Engineer: The target is a tetratricopeptide repeat protein from Bacteroidota: MSNRLDQLRALLADEPRDTFLRYAIALELKRLERTDEALADLEALVRDEPKHIATYYQLATMLTDAGRTKEAIEACEAGALQCIVVGDRKTRAELLGLKESLEEEQA

The starting binder is a nanobody: QVQLVESGGGLVQPGGSLRLSCAASGFTVSDSYMTWVRQAPGKGPEWIAVIDDDIPYSRTDSTKGRFTISRDNAKNTLYLQMTSLKPEDTALYYCAKLDKYTLEIEYRGPGTQVTVSS

The predicted pose of the binder on its target:
């Protein structure tokens, strides 16, 4: 069950700042329903690798599912800004769409 | 229509080298996370390498330093350069496009067989 997580962590030990491995580990934690650990890893990854756009999308959706709507909106905003920096128009539209949905629910 | 077609496999002696190719159509390789995966008999799939913004990563200890992923954007083609081949490298090798959010395989090719034997 957790063999893949152990393998990913072993690879990360050799490359501790590897963005792809850190992201893959967070996704594996989410798959294993270890949501608080996955959220903590994604939050750290946003701080350390702000241009890794997929992190913001995952963070926003997980925060939404956890009922942390204000934080999910903030993640969408931060990610949308970084999408301008990296030129990712499709992901920017997806993040802004999610933000608009969340804002309507708060009304 | 998305298509991935691998080539370059074959029979090679231990210590030898091969370069695998993966010709892509229906999407742009340079806009995607691309990977090589191998499937040996009786084993699960093993991620070998991923390319992201032209930065290659090896994902297995046994291939680290021996296999290198690269791409040629003009040909929309992904490569795996394999050196110092060992019998345990015998497997079906296929390329794949990953979903950027889930890292699950979105599309894959049928693969090319690599057999390392005396």
């Amino acid at each position: 069950m957790s063999n893949r997580l152990d393998q990913l962590r072993a690879l990360l030990a050799d490359e501790p700042r590897d963005t792809f491995l850190r992201y893959a580990i967070a996704l594996e934690l989410k798959r294993l329903e270890r949501t608080d650990e996955a959220l903590a890893d994604l939050e750290a990854l946003v701080r350390d690798e702000p241009k890794h756009i997929a992190t913001y999308y995952q963070l926003a959706t997980m925060l939404t599912d956890a009922g942390r709507t204000k934080e999910a909106i903030e993640a969408c905003e931060a990610g949308a800004l970084q999408c301008i920096v990296v030129g990712d128009r499709k992901t920017r539209a997806e993040l802004l769409g999610l933000k608009e949905s969340l804002e309507e629910e708060q009304a | 229509q998305v298509q991935l077609v691998e080539s370059g496999g074959g029979l090679v002696q231990p210590g030898g080298s091969l370069r695998l190719s993966c010709a892509a159509s229906g999407f742009t390789v340079s806009d995607s996370y691309m990977t090589w995966v191998r499937q040996a008999p009786g084993k699960g799939p093993e991620w070998i390498a991923v390319i992201d913004d032209d930065i290659p990563y090896s994902r297995t200890d046994s291939t680290k330093g021996r296999f290198t992923i690269s791409r040629d954007n003009a040909k929309n083609t992904l490569y795996l350069q394999m050196t110092s081949l060992k019998p345990e490298d015998t497997a079906l090798y296929y390329c794949a496009k990953l979903d950027k959010y889930t890292l699950e395989i979105e599309y894959r090719g049928p693969g090319t067989q690599v057999t390392v034997s005396s």

Where do they meet?

Analyst: Every structure and outcome here comes from prediction, and none has been measured. Numbering is sequential along each chain, with no antibody scheme.

The site centers on F20, in a target helix. Binder W47 in the framework, V50 and R59 in CDR2, and L98 and L103 in CDR3 all gather around it. Binder R59 also forms a salt bridge with D18 in a target loop, while binder Y101 lies against target A54 and Y57.

Engineer: What does V50A/R59Y/L98K do to the binder?

Analyst: It ranks worse than the start. All three original side chains touch target F20, and the variant has no reliable pose. Shrinking one, removing a salt bridge and putting a charge beside the aromatic ring could each contribute.

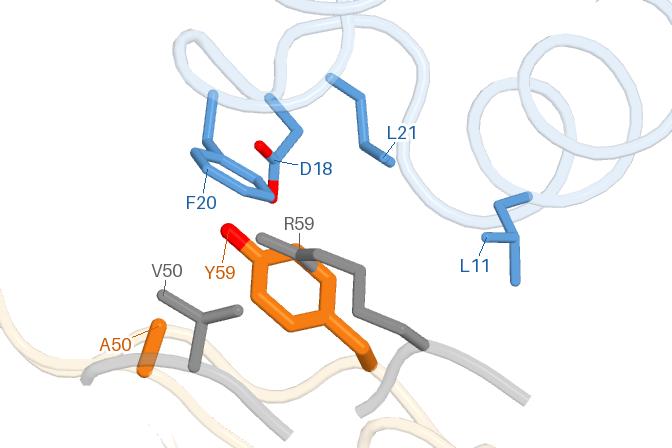
Binder R59Y and V50A near target L11, D18, F20 and L21, with old side chains gray, new ones orange and target residues blue. In every panel, a dashed line is a polar contact in that particular model; the text counts only contacts that most of the models share.

Engineer: How about V50I/L98K/T102I?

Analyst: Predicted binding is reduced. Binder V50 and L98 originally rest on target F20, while T102 in CDR3 only grazes target L27 and Q58. The variant cannot be placed with confidence, so the recurring lysine is only a suspect.

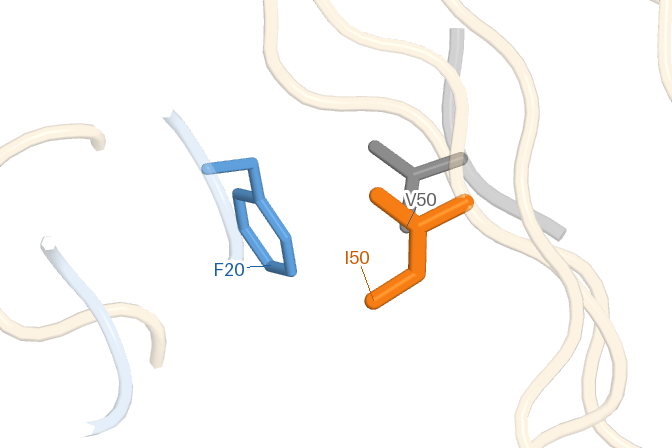
Binder V50I beside target F20.

Engineer: And R59Y/L103F?

Analyst: That pair is predicted to destabilize the complex. Binder L103 fits among target F20, Y23, A24 and L27, where phenylalanine may be too bulky, and tyrosine cannot reproduce the salt bridge to target D18. Without a dependable pose, both explanations are tentative.

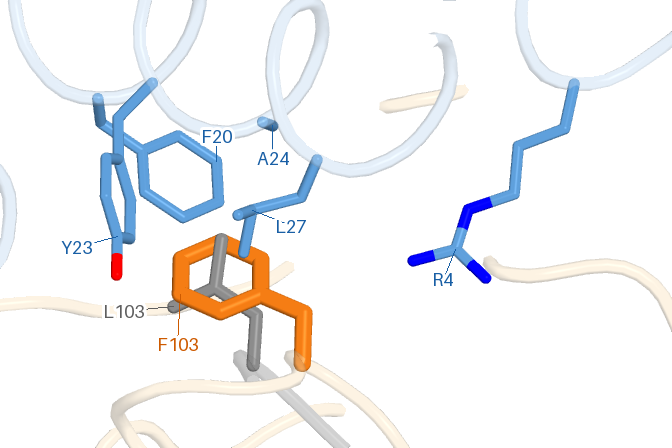
Binder L103F with target R4, F20, Y23, A24 and L27.

Engineer: What happens with L98R/L103V?

Analyst: The variant ranks below the start. Both leucines supply nonpolar contact with target F20. The new contacts are uncertain, but arginine adds charge and valine has less reach, which may suit this patch poorly.

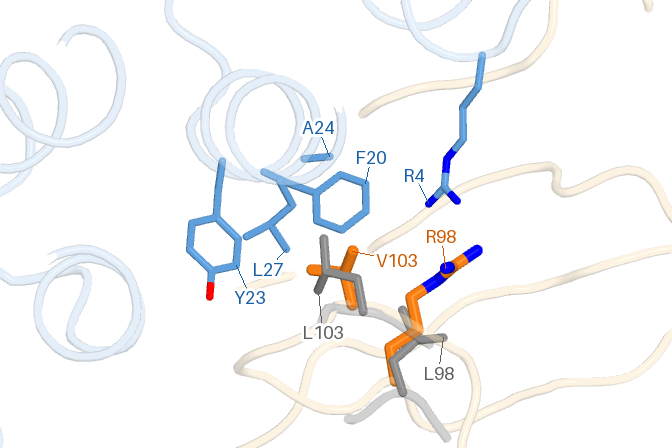
Binder L103V and L98R with target R4, F20, Y23, A24 and L27.

Engineer: What about R59Y/L98W/K100M?

Analyst: It is predicted to be damaging, so the start remains the current lead. Binder R59 and K100 pair with target D18 and D88 respectively, and both charges go, while a much larger side chain replaces the leucine beside target F20. No clear pose emerges to separate these effects.

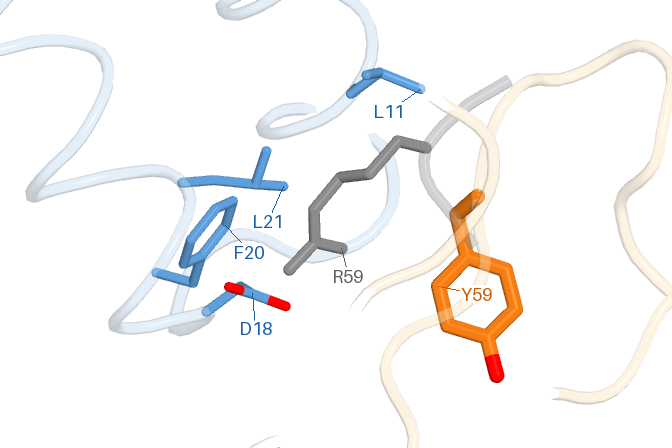
Binder R59Y, laid onto the earlier design's pose, near target L11, D18, F20 and L21.

Engineer: How does I55K/L98G/Y101I fare?

Analyst: The modelled interface improves greatly, and this becomes the current lead. In CDR2, I55 has no lasting contact, whereas K55 forms salt bridges with target E15 and D18. In CDR3, G98 gives up contact with target F20. Binder I101 loses tyrosine's hydrogen bond to target E94, but keeps the backbone hydrogen bonds to target Y23 and Q58 and the packing against A54 and Y57.

The pose also shifts. Binder W47 moves from target F20 to Q7, binder Y33 bonds to target R4, binder D52 reaches target F20, and binder K100 loses its bond to target T91. The new charge pairing is a plausible source of the gain, though no mutation is isolated.

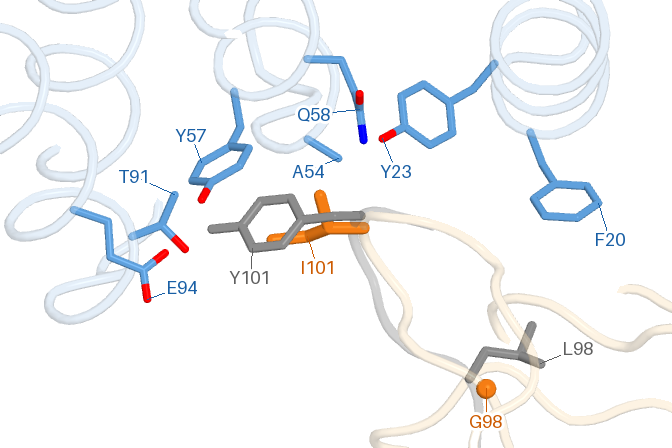
Binder Y101I and L98G with target F20, Y23, A54, Y57, Q58, T91 and E94.

Engineer: From that lead, what does Y33W/Y57W/I101Y do?

Analyst: Predicted binding is sharply reduced. In CDR1, W33 still touches target F20 but lacks the bond to R4. The binder's Y57, in CDR2, hydrogen bonds to target D18 and lies against D18, F20 and L21; tryptophan holds none of these contacts. Binder Y101 regains target E94, but the pose shifts and binder K55 loses both salt bridges, which probably outweighs that recovery.

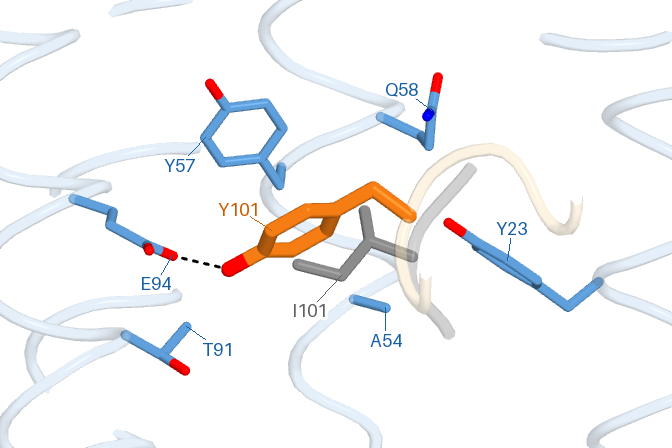
Binder I101Y with target Y23, A54, Y57, Q58, T91 and E94.

Engineer: And Y57F/R59K/L103K?

Analyst: It ranks far worse than the current lead. Phenylalanine lacks the hydroxyl for bonding to target D18, R59K alters a contact with target Q7, and L103K brings charge to a hydrophobic patch. Burying that charge would likely be costly, although no trustworthy pose confirms it.

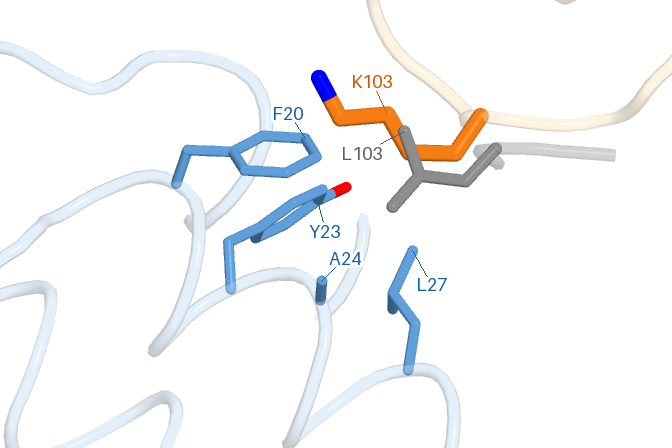
Binder L103K, laid onto the earlier design's pose, among target F20, Y23, A24 and L27.

Engineer: What comes of S58D/R59H/L103V?

Analyst: These mutations are predicted to destabilize the complex severely. In the current lead, binder S58 brushes target L11, and binder R59 rests on target Q7. Valine may underfill the space occupied by binder L103, but the variant's placement is too uncertain to tell.

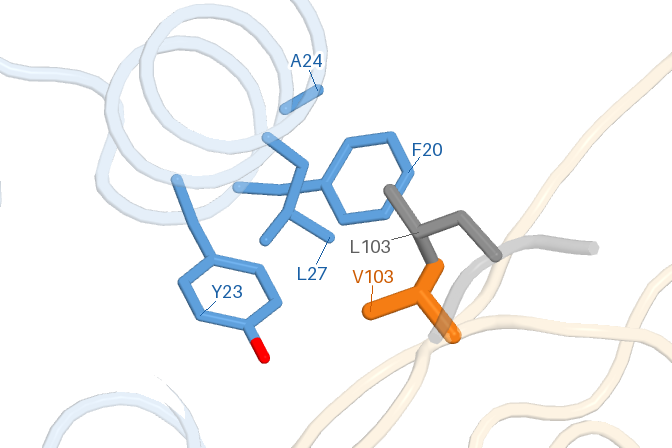
Binder L103V with target F20, Y23, A24 and L27.

Engineer: How about Y57I/R59N/L103I?

Analyst: The modelled interface deteriorates. The nanobody adopts a different pose, with its I57 on target L81 and V85, its I103 on target I84, G87, R89 and R92, and its N59 without a steady partner. Changing two residues that grip target F20 may loosen the original arrangement.

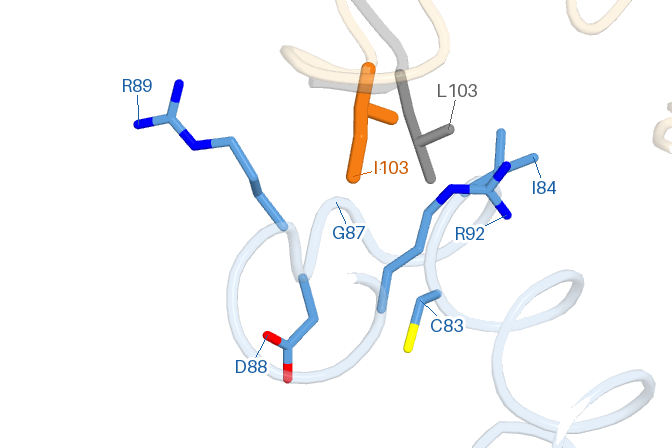
Binder L103I, with the old binder laid onto the new pose, near target I84, G87, R89 and R92.

Engineer: What does D52T/S58F give?

Analyst: Reduced predicted binding. Both CDR2 positions keep their contacts, T52 on target F20 and F58 only skimming target L11. The cost may be indirect, since binder Y33 loses its bond to target R4 and binder W47 leaves target R4 and Q7.

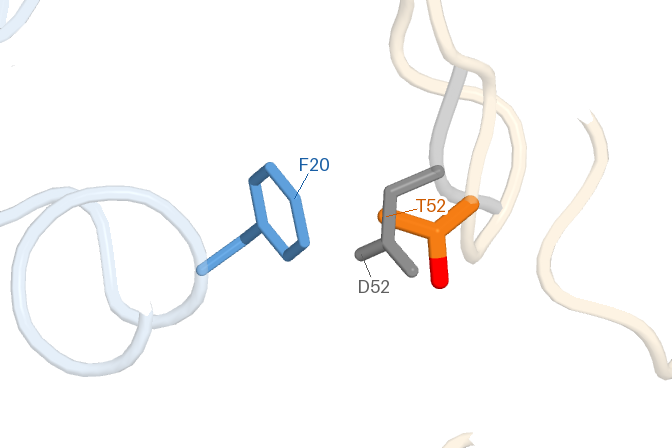
Binder D52T beside target F20.

Engineer: And R59N/T102H?

Analyst: This pair is predicted to be advantageous, and both mutations carry forward. Binder N59 lies against target Q7 as arginine did. Binder H102 grazes target L27 and Q58 as threonine did, and now target Y57 too. Such similar contacts do not explain the gain.

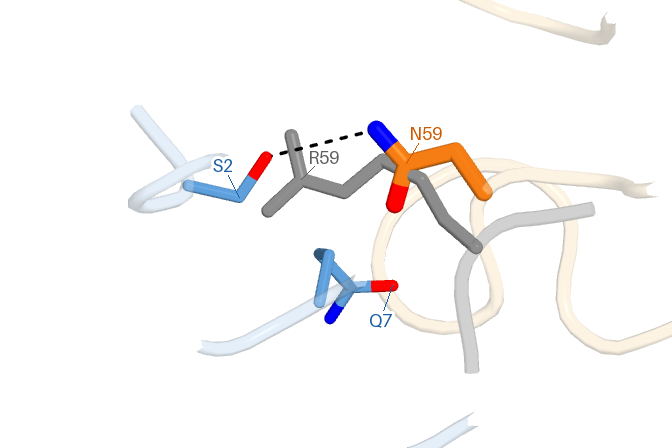
Binder R59N near target S2 and Q7.

Engineer: What happens with D52V/G98L/H102T?

Analyst: Predicted binding is improved, making this the current lead. Binder V52 meets target F20 as aspartate did, and a nonpolar side chain plausibly suits that ring better than a carboxylate. The other mutations restore starting residues: binder L98 has no persistent contact, and T102 remains marginal. Binder Y33 loses its bond to target R4. Valine is an appealing explanation, but the reversions may contribute.

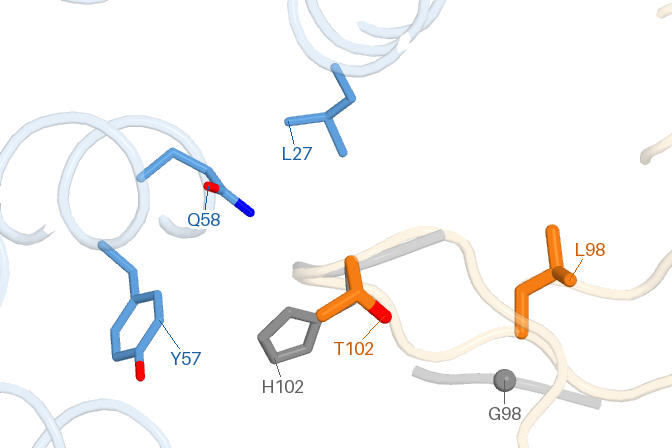
Binder H102T and G98L with target L27, Y57 and Q58.

Engineer: How does Y57V/K100I compare with that lead?

Analyst: It ranks far worse. Binder V57 keeps target L21 but loses D18 and F20, while position 100 makes only glancing contacts before and after. Binder Y33 gains a bond to target H52, but binder W47 and N59 lose packing on target R4 and Q7 respectively. Removing the tyrosine seems the likelier cause.

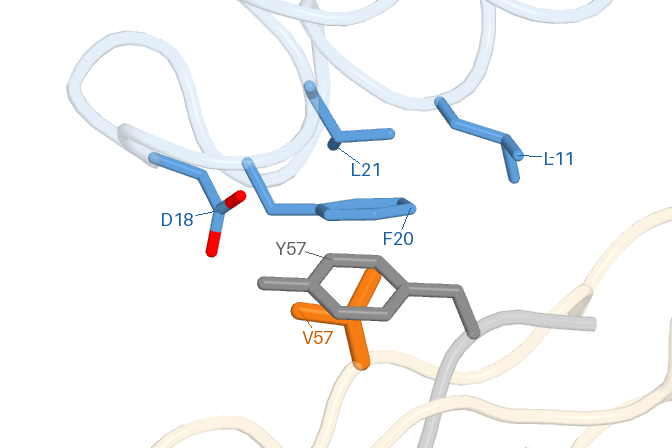
Binder Y57V with target L11, D18, F20 and L21.

Engineer: What about V52T/Y57K/E106D?

Analyst: The modelled interface deteriorates markedly. Binder K57 forms salt bridges with target E15 and D18 but leaves F20, and binder K55 loses its own bridge to target D18. Binder T52 stays on target F20, and CDR3 position 106 has no steady contact either way. The neighboring lysines may compete for one acidic patch while sacrificing aromatic packing.

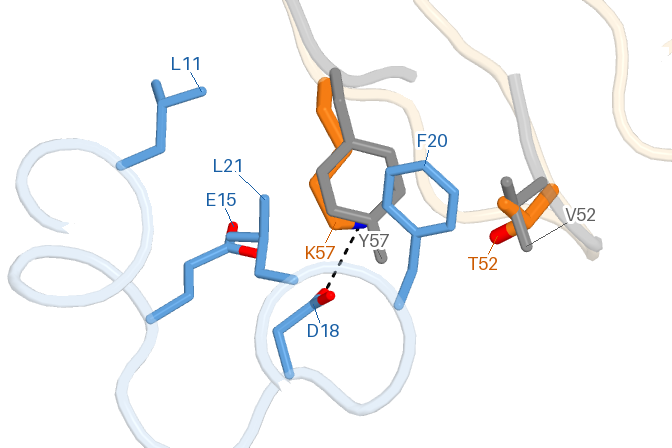
Binder Y57K and V52T with target L11, E15, D18, F20 and L21.

Engineer: And Y57N/S58G/L103D?

Analyst: That variant is predicted to be highly damaging. It replaces two large side chains on target F20 with small polar ones, including an acid at the hydrophobic patch, and glycine may loosen CDR2. No credible pose is available to apportion the loss.

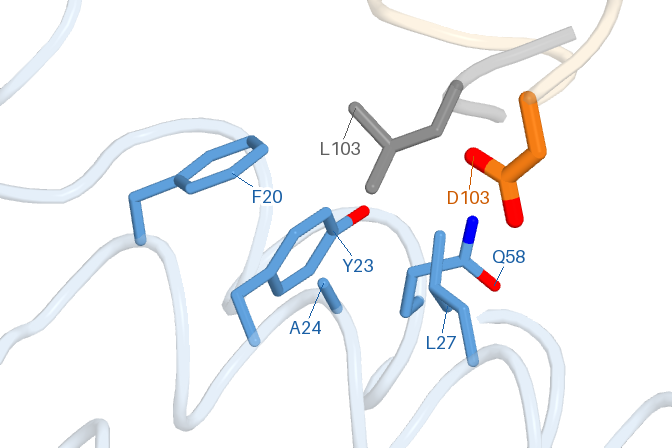
Binder L103D, laid onto the earlier design's pose, near target F20, Y23, A24, L27 and Q58.

Engineer: What does Y57V/N59D/I101P do?

Analyst: Predicted binding is greatly reduced. Binder I101 uses its backbone to bond with target Y23 and Q58, and proline, rigid and lacking an amide hydrogen, may disrupt that geometry. In the resulting different pose, P101 merely brushes target L96, binder V57 moves to target L81 and Q82, and binder D59 trades target Q7 for a salt bridge with target K51.

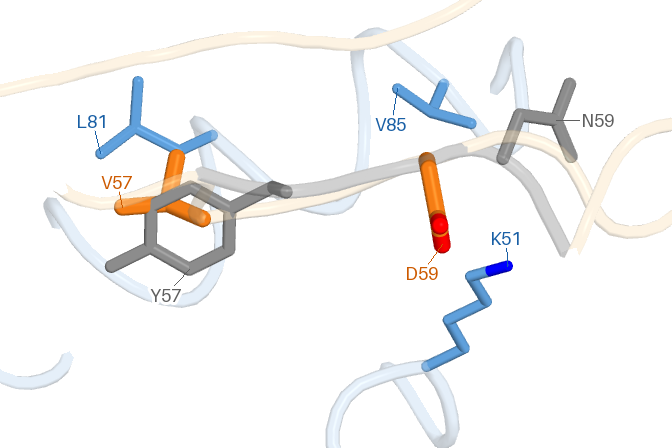
Binder Y57V and N59D, with the old binder laid onto the new pose, near target K51, L81 and V85.

Engineer: How does Y57K/N59H fare?

Analyst: It is predicted to destabilize the complex strongly. Binder K57 pairs with target D18 and touches F20 but loses L21, while binder K55 loses both salt bridges, again suggesting competition. Binder H59 rests on target L11, giving up asparagine's hydrogen bond and packing with target Q7.

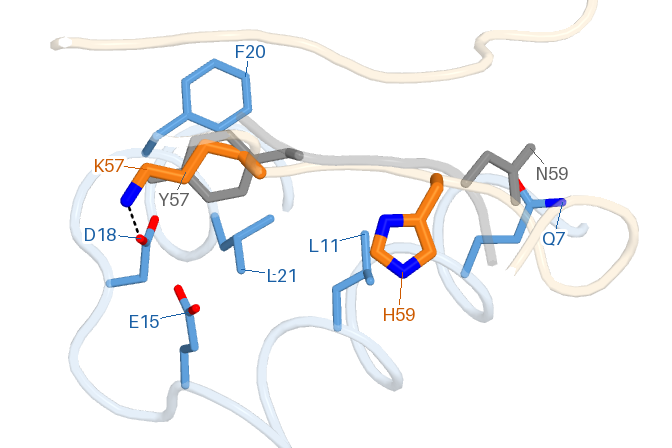
Binder Y57K and N59H with target Q7, L11, E15, D18, F20 and L21.

Engineer: And I101D/L103I?

Analyst: It ranks worse than the current lead. Binder D101 keeps the backbone bonds but no longer lies against target Y57. Binder I103 gains a backbone bond to target R4 and loses L27. As the pose shifts, framework P45 and W47 bond to target Q7 in place of binder N59. The added hydrogen bonds apparently do not repay the lost packing.

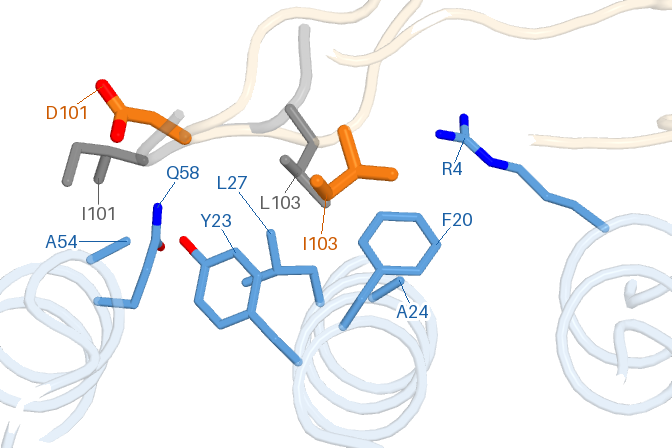
Binder L103I and I101D with target R4, F20, Y23, A24, L27, A54 and Q58.

Engineer: Which design ranks best overall?

Analyst: The lead reached with D52V/G98L/H102T. Its net difference from the start is D52V/I55K/R59N/Y101I, and it ranks far better, with a confidently predicted interface. Its sequence is: QVQLVESGGGLVQPGGSLRLSCAASGFTVSDSYMTWVRQAPGKGPEWIAVIVDDKPYSNTDSTKGRFTISRDNAKNTLYLQMTSLKPEDTALYYCAKLDKITLEIEYRGPGTQVTVSS

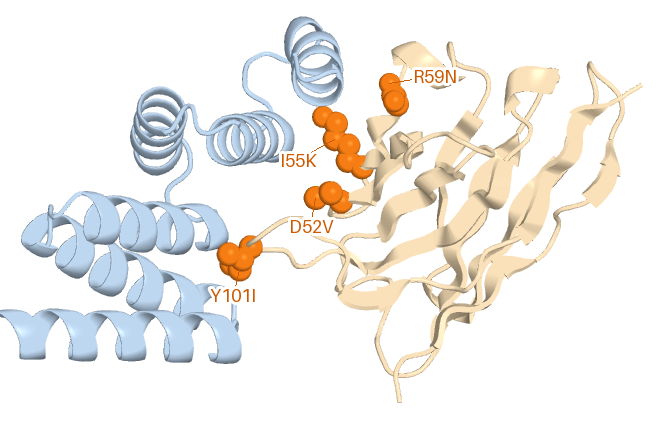
The final complex, with the target pale blue, the binder pale orange and side chains that differ from the start as orange spheres.

Engineer: So what does this target want from a binder?

Analyst: The predictions favor nonpolar and aromatic cover for target F20, supplied by binder Y33, V50, V52, Y57 and L103. Tyrosine at binder position 57 combines that packing with a hydrogen bond to target D18, and leucine at 103 also spans target Y23, A24 and L27. Every variant replacing either ranks worse, though always alongside other mutations.

Around that core, they favor lysine at binder position 55 for target E15 and D18, asparagine at 59 for target Q7, and isoleucine at 101, lying on target Y57 with its backbone bonded to target Y23 and Q58. They disfavor variants with a second lysine or a small residue at binder position 57, charge or altered shape at 103, and proline or aspartate at 101.